Minibinder Design Against a DUF4446 Domain-Containing Protein, Round by Round

The target is a DUF4446 domain-containing protein from the Parcubacteria group.

Target sequence: MISFFNQNKKSPAAVSKESVKRIEQLEKKVLELSTRLEKLQLGMKKALVKVGVVRFNPFHETGGDQSFAIALLDEYNTGFVLMSHYMKDHNRVYAKPVVKGVSEYMLSEEEKEAMRKAMNPVRNSQE
Starting binder: EDKFEIKIYGGTKREQIVMILQALKVAKELLDSPKDPAAKESYREQIKQFTEALEELLREEEEDD

The predicted pose of the binder on its target:
Amino acid sequence: MISFFNQNKKSPAAVSKESVKRIEQLEKKVLELSTRLEKLQLGMKKALVKVGVVRFNPFHETGGDQSFAIALLDEYNTGFVLMSHYMKDHNRVYAKPVVKGVSEYMLSEEEKEAMRKAMNPVRNSQE
Amino acid sequence: EDKFEIKIYGGTKREQIVMILQALKVAKELLDSPKDPAAKESYREQIKQFTEALEELLREEEEDD
Repeated sequence: MISFFNQNKKSPAAVSKESVKRIEQLEKKVLELSTRLEKLQLGMKKALVKVGVVRFNPFHETGGDQSFAIALLDEYNTGFVLMSHYMKDHNRVYAKPVVKGVSEYMLSEEEKEAMRKAMNPVRNSQE
Repeated sequence: EDKFEIKIYGGTKREQIVMILQALKVAKELLDSPKDPAAKESYREQIKQFTEALEELLREEEEDD
């Protein structure tokens, strides 16, 4: 360790600039991982090609729409619904299986909307 | 510690990895969107959290080769 700042690794002002650099590094890592995982998905027999996304603000908290739901379905509407429920101090993520458009788990309104978007994606193509 | 919790009902390890990768891609797209600047910091934190979870899942998958 050359710099005494690196040994402390936590400074409010330096954390802001270090956080931006870490996000950039994470974005590069995400691209690399995404490429590797796309190759893994091609090796799988099922492709989860139908995607629906909904963002929302749970309990009308300040800070805008910080949460989202994603439906990831194959051509038979089988796959998963994922919810990232971000509140001021917590991020809770739930993923629930879906089989042929139906989940054995209760779905929130946002999860249901993500499902509808994934199953019916082309409605906005009207001109 | 209790800032990030993830619970996946079912699915293989590979399916779990795919789901988290997709969540990460969505968080990145939402961060880059000009639509809701008040939420940008939350998406940056979510990107970090999902990336760490993904790396852990990938580490486990490599072990089970």

None of the binders below was made or tested; every structure, contact and effect on binding is a computed prediction.

Round 1. Three mutations were made to the starting design, the first template: E5T on strand 1, and S42A and Y43F on helix 2. Together they were predicted to be clearly advantageous, and all three were carried forward. E5 had formed a salt bridge with target R92; T5 gave that up but kept the backbone pairing with target N91 and V93. A42 touched target Q66 and Y86 just as S42 had. F43 lost the hydrogen bonds that Y43 made to target R55 and to the backbone of D65, yet stayed against D65 and Q66. Since polar contacts were lost, the contacts alone do not explain the gain; less polar side chains may simply be cheaper to bury here.

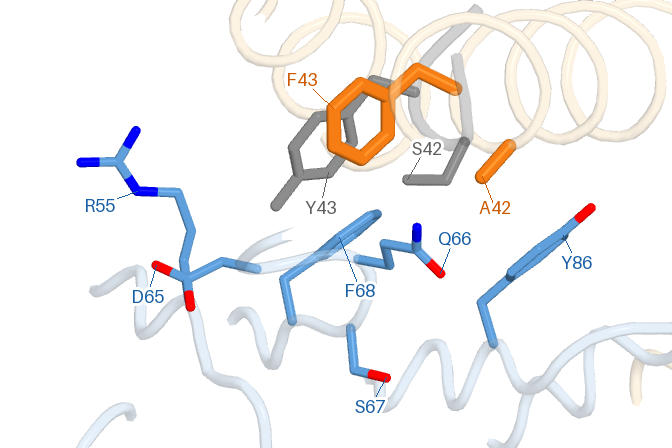
S42A and Y43F near target R55, D65, Q66, F68 and Y86, with old side chains in gray, new ones in orange and the target in blue. Throughout, dashed lines are the polar contacts of just the one model drawn; the text follows the consensus of the predictions, so the two can differ.

Round 2. The next mutations were I6V on strand 1, E15D and Q22G on helix 1, and Q46H on helix 2. The set was predicted to be strongly damaging, so the template did not change. V6 still packed against target V93, and D15 against target F80. H46 kept the hydrogen bonds of Q46 to target S84 and to the backbone of Q66, and added contact with F68. The clear local loss was at position 22, where G kept only a trace of Q22's contact with target L72. Having no side chain, G probably leaves that spot underfilled, though the round does not isolate its effect.

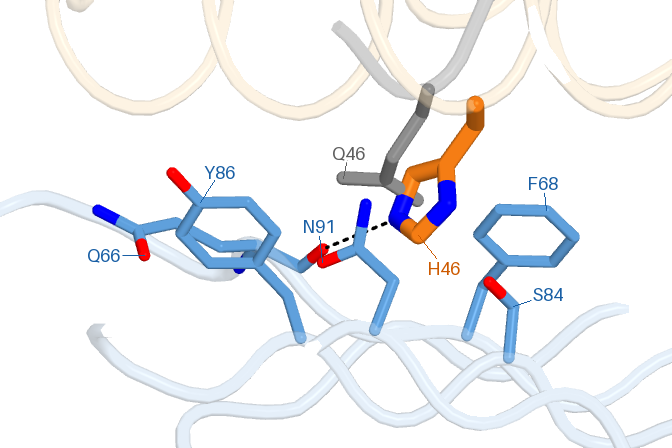
Q46H near target Q66, F68, S84 and Y86.

Round 3. L21V on helix 1 was paired with E55M on helix 2. Predicted binding was essentially unchanged, and the template was kept as it was. V21 held the same contacts as L21, with target S34 and L37. M55 lost both the packing and the salt bridge that E55 made with target K29. Elsewhere, binder K25 formed a salt bridge with target E38, and this new pairing of opposite charges may have offset the lost one.

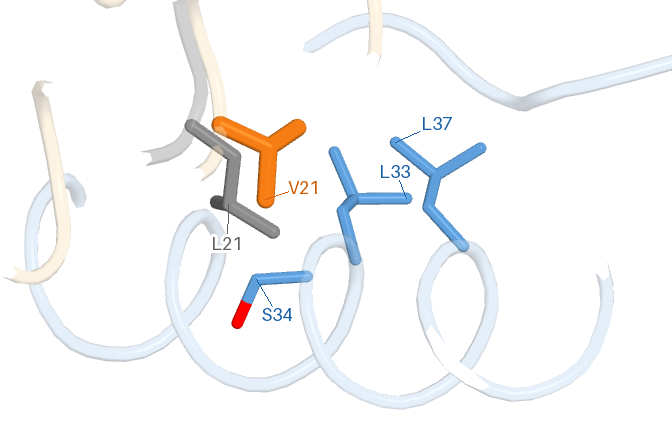
L21V near target L33, S34 and L37.

Round 4. Four mutations were combined: Y9F at the end of strand 1, K28Q on helix 1, and E45G and I47K on helix 2. The combination was computed to be highly unfavorable and was not kept. F9 preserved both the backbone pairing with target A95 and the packing on target Y105, so only the hydroxyl was lost. Position 28 had no lasting contact before or after, and G45 gave up a slight touch on target Y86. I47 had packed on target L26, whereas K47 only grazed L26, E27 and V30. A charged K is likely a poor match for the greasy L26, but the four effects cannot be separated.

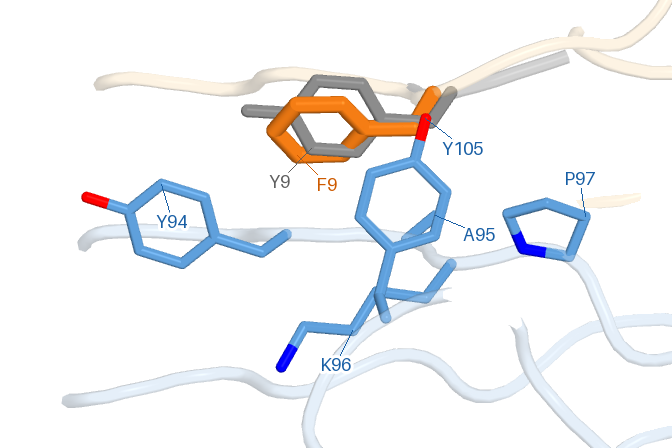
Y9F near target Y94, A95, K96 and Y105.

Round 5. I6V on strand 1, L21Y and A23Q on helix 1, and E55P on helix 2 came next. They were predicted to destabilize the complex severely, and the template stood. In the template, I6 packed on target V93, L21 on S34 and L37, and A23 on F68 and L82, while E55 paired with K29. With the mutations, the model no longer settled on a trustworthy arrangement, so the new contacts cannot be read. P commonly disrupts helices, which makes E55P a plausible contributor, but not a proven one.

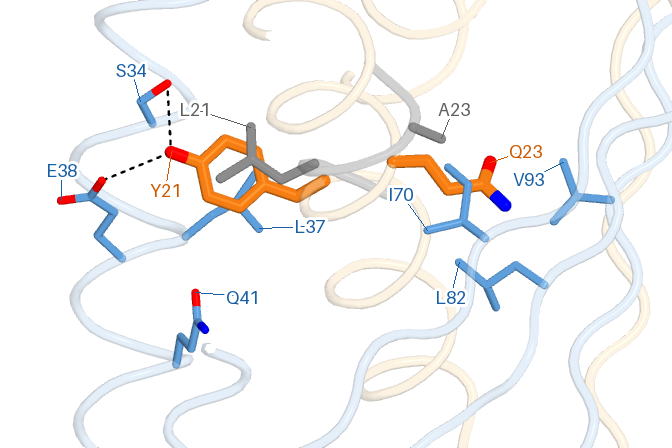
L21Y and A23Q near target S34, L37, I70 and L82.

Round 6. K3N on strand 1, V18K and A23F on helix 1, and D36Q in the loop between the helices were tested together. Predicted binding was reduced, and none was adopted. N3 kept the backbone pairing with target N91 and also touched H90. V18 had packed on target Q41; K18 lay against L42 and G43 instead. Q36, like D36, made only glancing contact. F23 reached more of the target than A23 had, adding I70 and L72 to F68 and L82. However, the binder shifted, and V26 lost its packing on target V53, F68 and I70. The much larger F may have forced that shift.

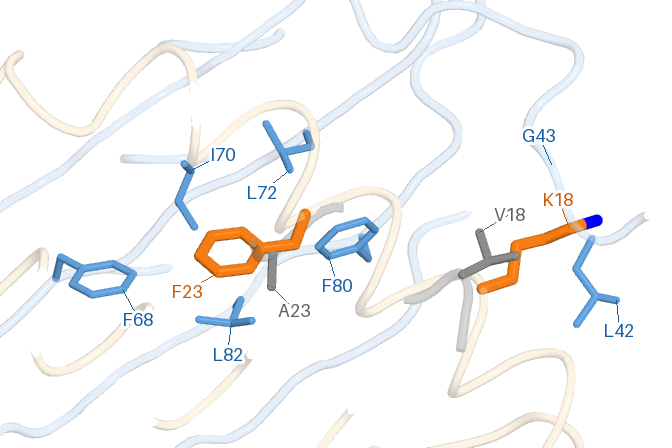
V18K and A23F near target L42, G43, F68, I70, L72 and L82, with the old binder laid onto the new pose.

Round 7. The mutations were I6V on strand 1, G11L in the loop after it, D32A near the end of helix 1, and L58I on helix 2. This group was predicted to be clearly helpful, and all four entered the template. V6 packed on target V93 as I6 had, and position 32 touched nothing before or after. G11 had made only slight contact with target F80, while L11 packed on F80, A95, K96 and P97. I58 kept L58's contacts with target L33 and R36 and added L37. The extra hydrophobic surface at positions 11 and 58 probably helped, though neither was tested alone.

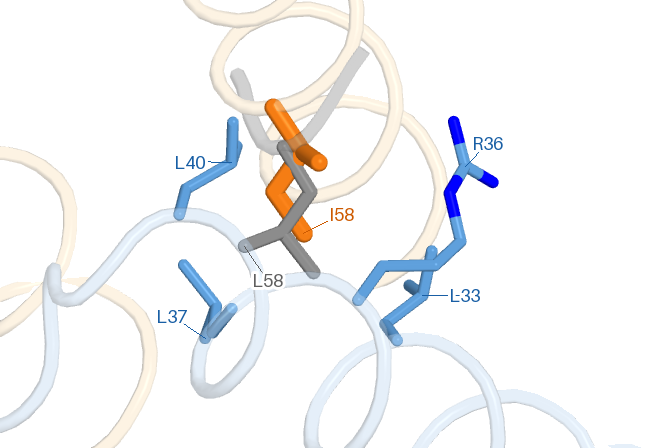
L58I near target L33, R36 and L37.

Round 8. K3S on strand 1, K28I on helix 1 and K35E in the inter-helix loop were introduced. The trio was predicted to be harmful, so the template carried on unaltered. S3 retained the backbone pairing with target N91. I28 exchanged K28's contact with target E27 for packing on L26. At position 35, the backbone hydrogen bond to target R55 disappeared, leaving a faint touch. Losing that bond is one likely cost, although the other two changes may have contributed.

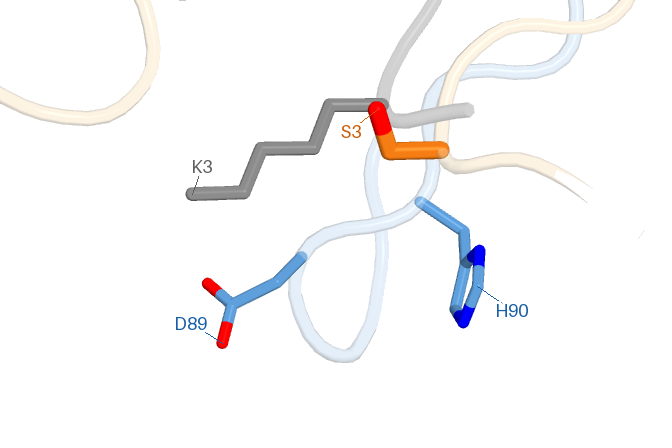
K3S near target D89 and H90.

Round 9. V6Y and K7M on strand 1 were joined by I17M on helix 1 and I58M on helix 2. Predicted binding fell, and the template was retained. Y6 still packed on target V93, and M7 kept both its backbone pairing with V93 and A95 and its contact with Y94. The helices fared less well: I17 had packed on target L37 and L42, but M17 only skimmed L37 and L40, and M58 kept L33 while losing R36 and L37. The flexible M may hold these two positions less firmly than the branched I.

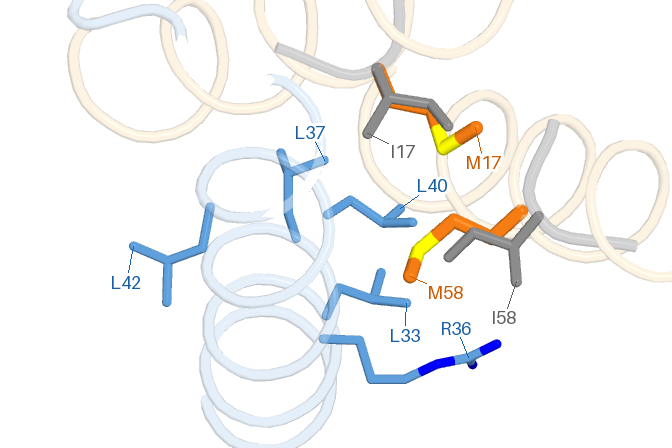
I17M and I58M near target L33, R36, L37, L40 and L42.

Round 10. Y9V, at the end of strand 1, was combined with E15L, at the start of helix 1. The pair was computed to be strongly unfavorable and was set aside. Y9 had paired through its backbone with target A95 and packed on K96 and Y105; V9 lost the pairing and only grazed P97 and Y105. L15, like E15, made weak contact, touching target L48 and F80. The smaller V, without an aromatic ring, probably cannot cover the surface that Y9 does.

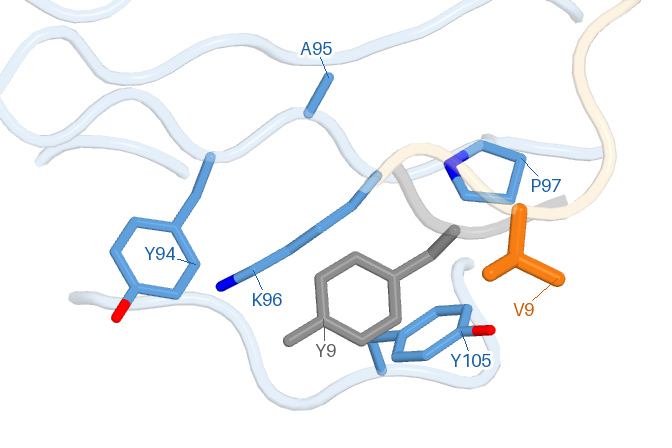
Y9V near target A95, K96, P97 and Y105.

Round 11. L30F on helix 1, S33K in the following loop, and K48S and L54I on helix 2 made up this set. It was predicted to be damaging, and the template remained in place. F30 kept L30's packing on target R55 and F68 and added V53. Position 33 barely met R55 in either form. On helix 2, S48 lost K48's contact with target L26, and I54 lost L54's contact with L33. The gain at position 30 evidently did not make up for the whole, perhaps because hydrophobic contact was lost along helix 2.

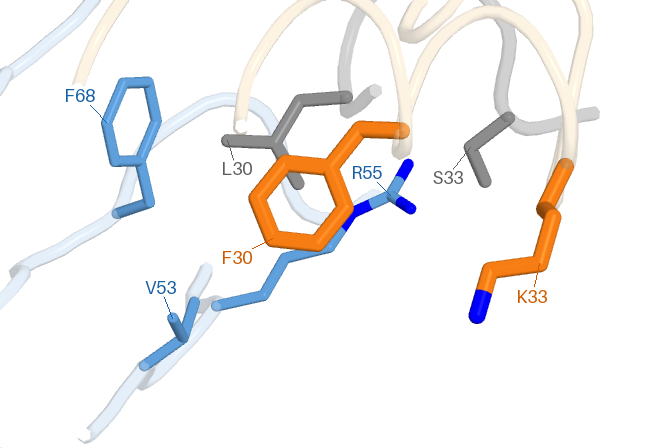
L30F and S33K near target V53, R55 and F68.

Round 12. K3N on strand 1, Q22G on helix 1, and A39S and E45D on helix 2 were tried. They were predicted to weaken binding, and the template was left alone. N3 gained a hydrogen bond to the backbone of target D89, and D45 gained a salt bridge with target R22. In contrast, S39 exchanged A39's backbone bond with target G63 for a hydrogen bond to R55, and G22 hardly touched I70 and L72, where Q22 had packed. New polar contacts therefore did not rescue the set; the missing side chain at position 22 may be part of the reason.

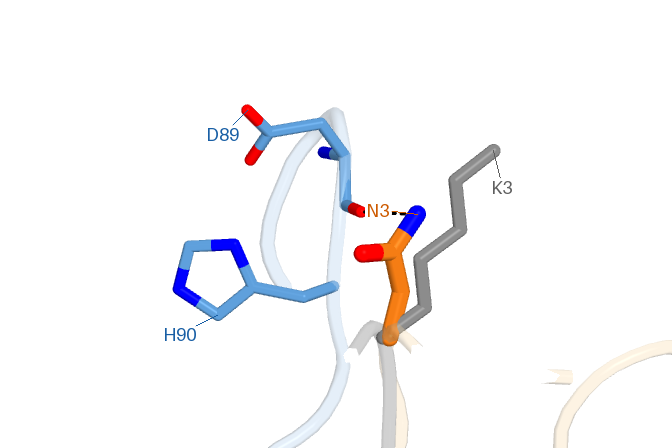
K3N near target D89 and H90.

Round 13. F4Q on strand 1 was tested with L31Y on helix 1. The two were predicted to be severely harmful and were dropped. F4 had packed on target N91 and V93; Q4 only brushed N91. The backbone pairing of K3 with target N91 was also lost, as were the hydrogen bonds of D2 and T5 to H90. Y31 still packed on target I23, as L31 had. A polar Q is probably ill suited to the hydrophobic V93.

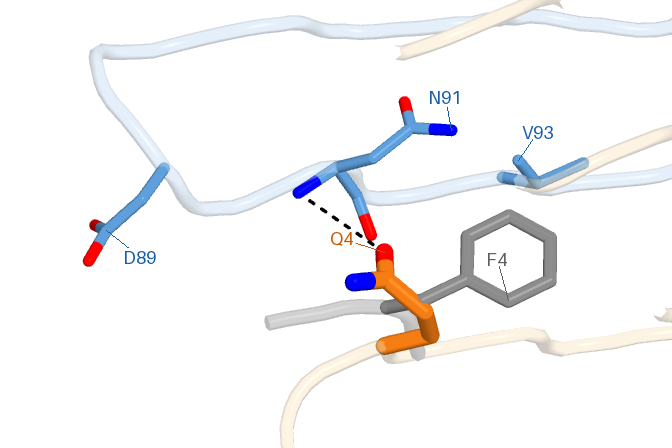
F4Q near target N91 and V93.

Round 14. A23V and L30Y on helix 1 were combined with F43H and E62K on helix 2. The group was predicted to destabilize the complex, and the template was unchanged. V23 kept its contact with target L82. Y30 left R55 and F68 for V53, and H43 kept only Q66 of the three residues F43 had touched, losing R55 and F68. E62 had formed a salt bridge with target R36; K62 merely approached K29. The binder also shifted. Placing a positive charge among the target's positive residues is a likely penalty, but not the only candidate.

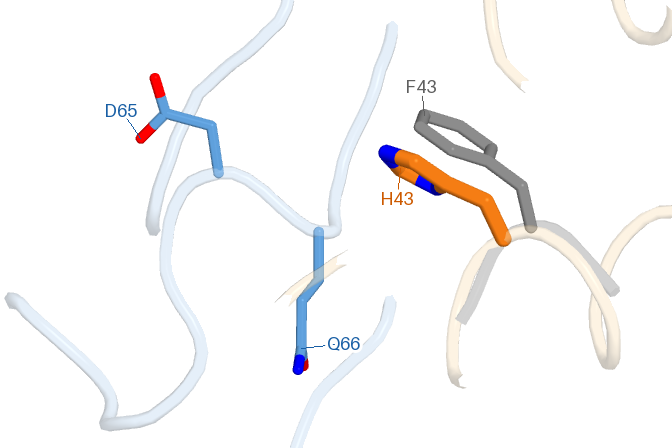
F43H near target D65 and Q66, with the old binder laid onto the new pose.

Round 15. E1S, in the loop at the start of the chain, was paired with F4M on strand 1. Predicted binding was clearly improved, and both mutations joined the template. Position 1 touched nothing in either form. M4 packed on target N91 and V93 just as F4 had, as might be expected of another hydrophobic side chain. Nearby, D2 exchanged its backbone hydrogen bond to target H90 for a hydrogen bond to Y86, although it also came close to the like-charged D89. These contacts do not show why M outdid F.

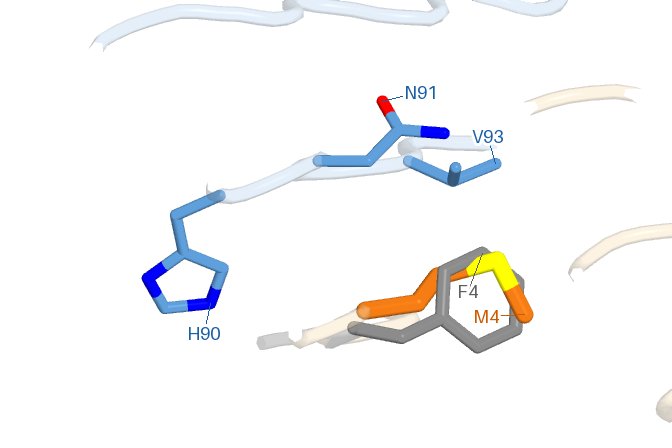
F4M near target H90, N91 and V93.

Round 16. M19V and L31W on helix 1 were tested with Q49I and E55D on helix 2. The set was computed to be unfavorable and went no further. V19 kept target L82 but lost F80 and A95, which M19 had reached. W31 still packed on I23. I49 replaced Q49's hydrogen bond to target N91 with packing, and D55 kept the salt bridges with K29 and R36. On the strand, M4 lost V93 and K3 lost its pairing with D89. The shorter V at position 19 may account for some of the loss.

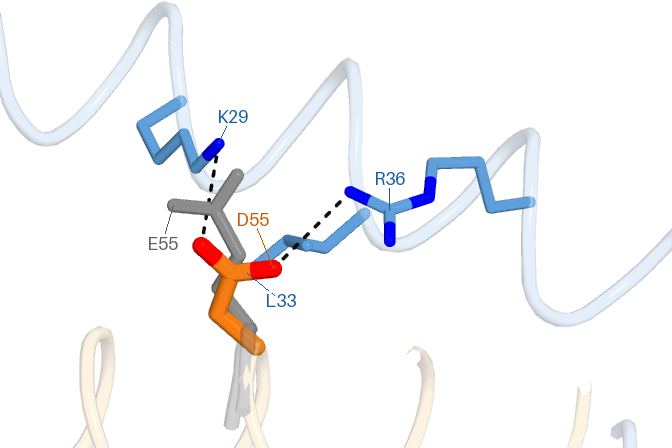
E55D near target K29, L33 and R36.

Round 17. K7R on strand 1 and Q22I on helix 1 were introduced. This pair was predicted to be harmful, and the template persisted. R7 kept the backbone pairing with target V93 and A95 and the packing on Y94, and I22 kept contact with I70 and L72. The visible loss was at D2, which no longer met target Y86 or D89. The contacts at the mutated positions do not explain the result.

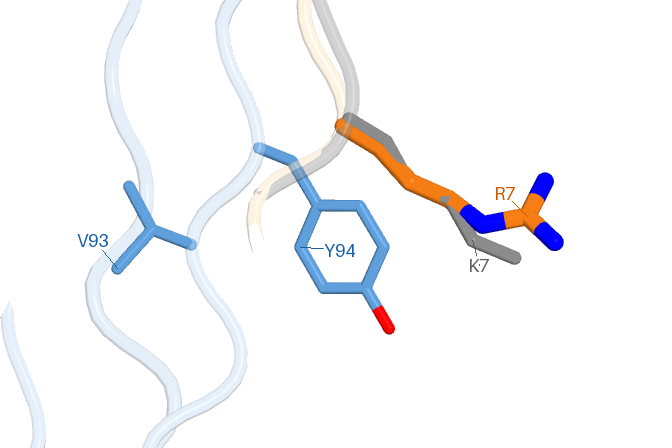
K7R near target V93 and Y94.

Round 18. L24M on helix 1 was combined with A42I and R44T on helix 2. Together they were predicted to be strongly damaging, and the template was not altered. M24 made firmer contact with target V30 than L24 had, and I42 kept A42's contacts with Q66 and Y86. R44 had packed on target S19 and I23, whereas T44 met only R22. D2 again lost Y86 and D89. The short T probably cannot span what R44 covered, though the bulkier I42 remains under suspicion too.

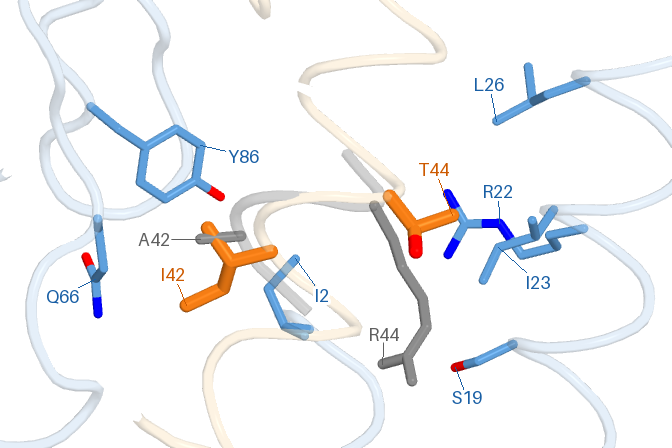
A42I and R44T near target S19, R22, I23, Q66 and Y86.

Round 19. T5M on strand 1, R14L at the start of helix 1, and A39N and K48I on helix 2 were tested. Predicted binding dropped sharply, and the mutations were rejected. M5 kept the backbone pairing but lost T5's hydrogen bond to target H90. L14 lost R14's hydrogen bond to the backbone of Q41 and its contact with K45. N39 gained a hydrogen bond to Q66 but lost the backbone bond to G63, and I48 no longer touched L26. Replacing polar T5 and R14 with hydrophobic side chains, which cannot form those hydrogen bonds, may have been costly.

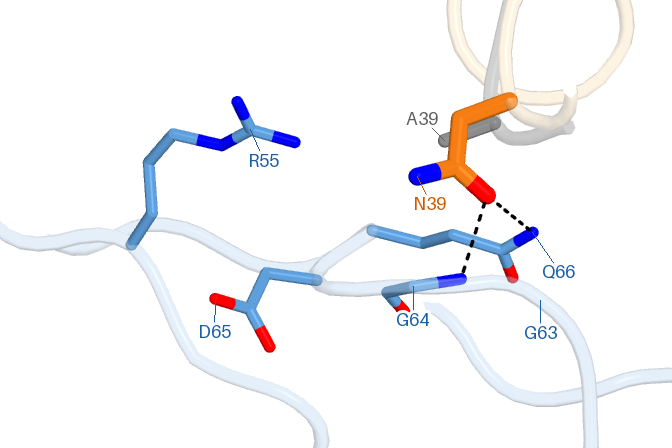
A39N near target G63, G64 and Q66.

The template set in round 15 was the overall best, and its binding was predicted to be far better than the starting design's. It carries E1S, F4M, E5T, I6V, G11L, D32A, S42A, Y43F and L58I.

Final binder: SDKMTVKIYGLTKREQIVMILQALKVAKELLASPKDPAAKEAFREQIKQFTEALEELIREEEEDD

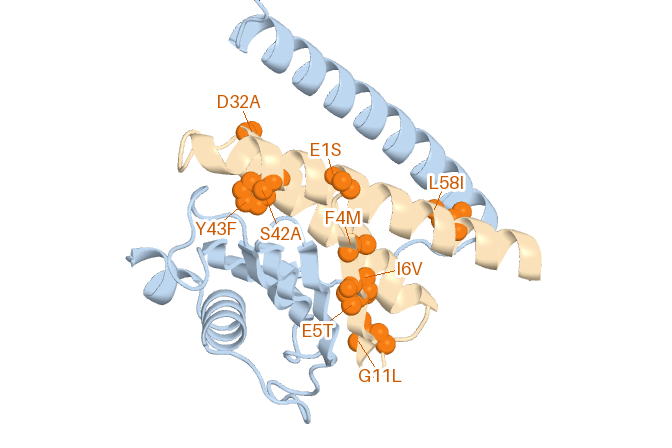
The whole final complex, with the target in pale blue, the binder in pale orange and the side chains that differ from the start as orange spheres.

What this target wants from a binder, as far as the predictions show, is an edge strand backed by two largely hydrophobic helix faces. Binder residues 3 to 9 pair with target residues 89 to 95, mostly through the backbone. Within that strand, the predictions favor a hydrophobic side chain at position 4, where M and F both packed on V93 and Q did not, and V at position 6. They also favor keeping Y9, since both sets that replaced it fell far behind, and T5, which can bond to H90. L11 extends the contact over F80 and P97.

On helix 1, M19, A23, V26 and L30 face the target's hydrophobic strands. Larger or more polar replacements at position 23, and aromatic ones at position 30, appeared only in losing sets. Q22 is best left in place: G lost contact there twice, and I did not help in its one trial. On helix 2, A42 and F43 suit the surface around Q66, while I47, L54 and I58 suit the leucine-rich helix of the target. Near K29 and R36, the negative E55 and E62 are sensible choices, although E55M was tolerated alongside L21V.

The predictions advise against P within the helices, a positive charge at position 47 or 62, and trading packed surface for new polar contacts. Most mutations were tested in groups, so these are leanings to be checked one change at a time.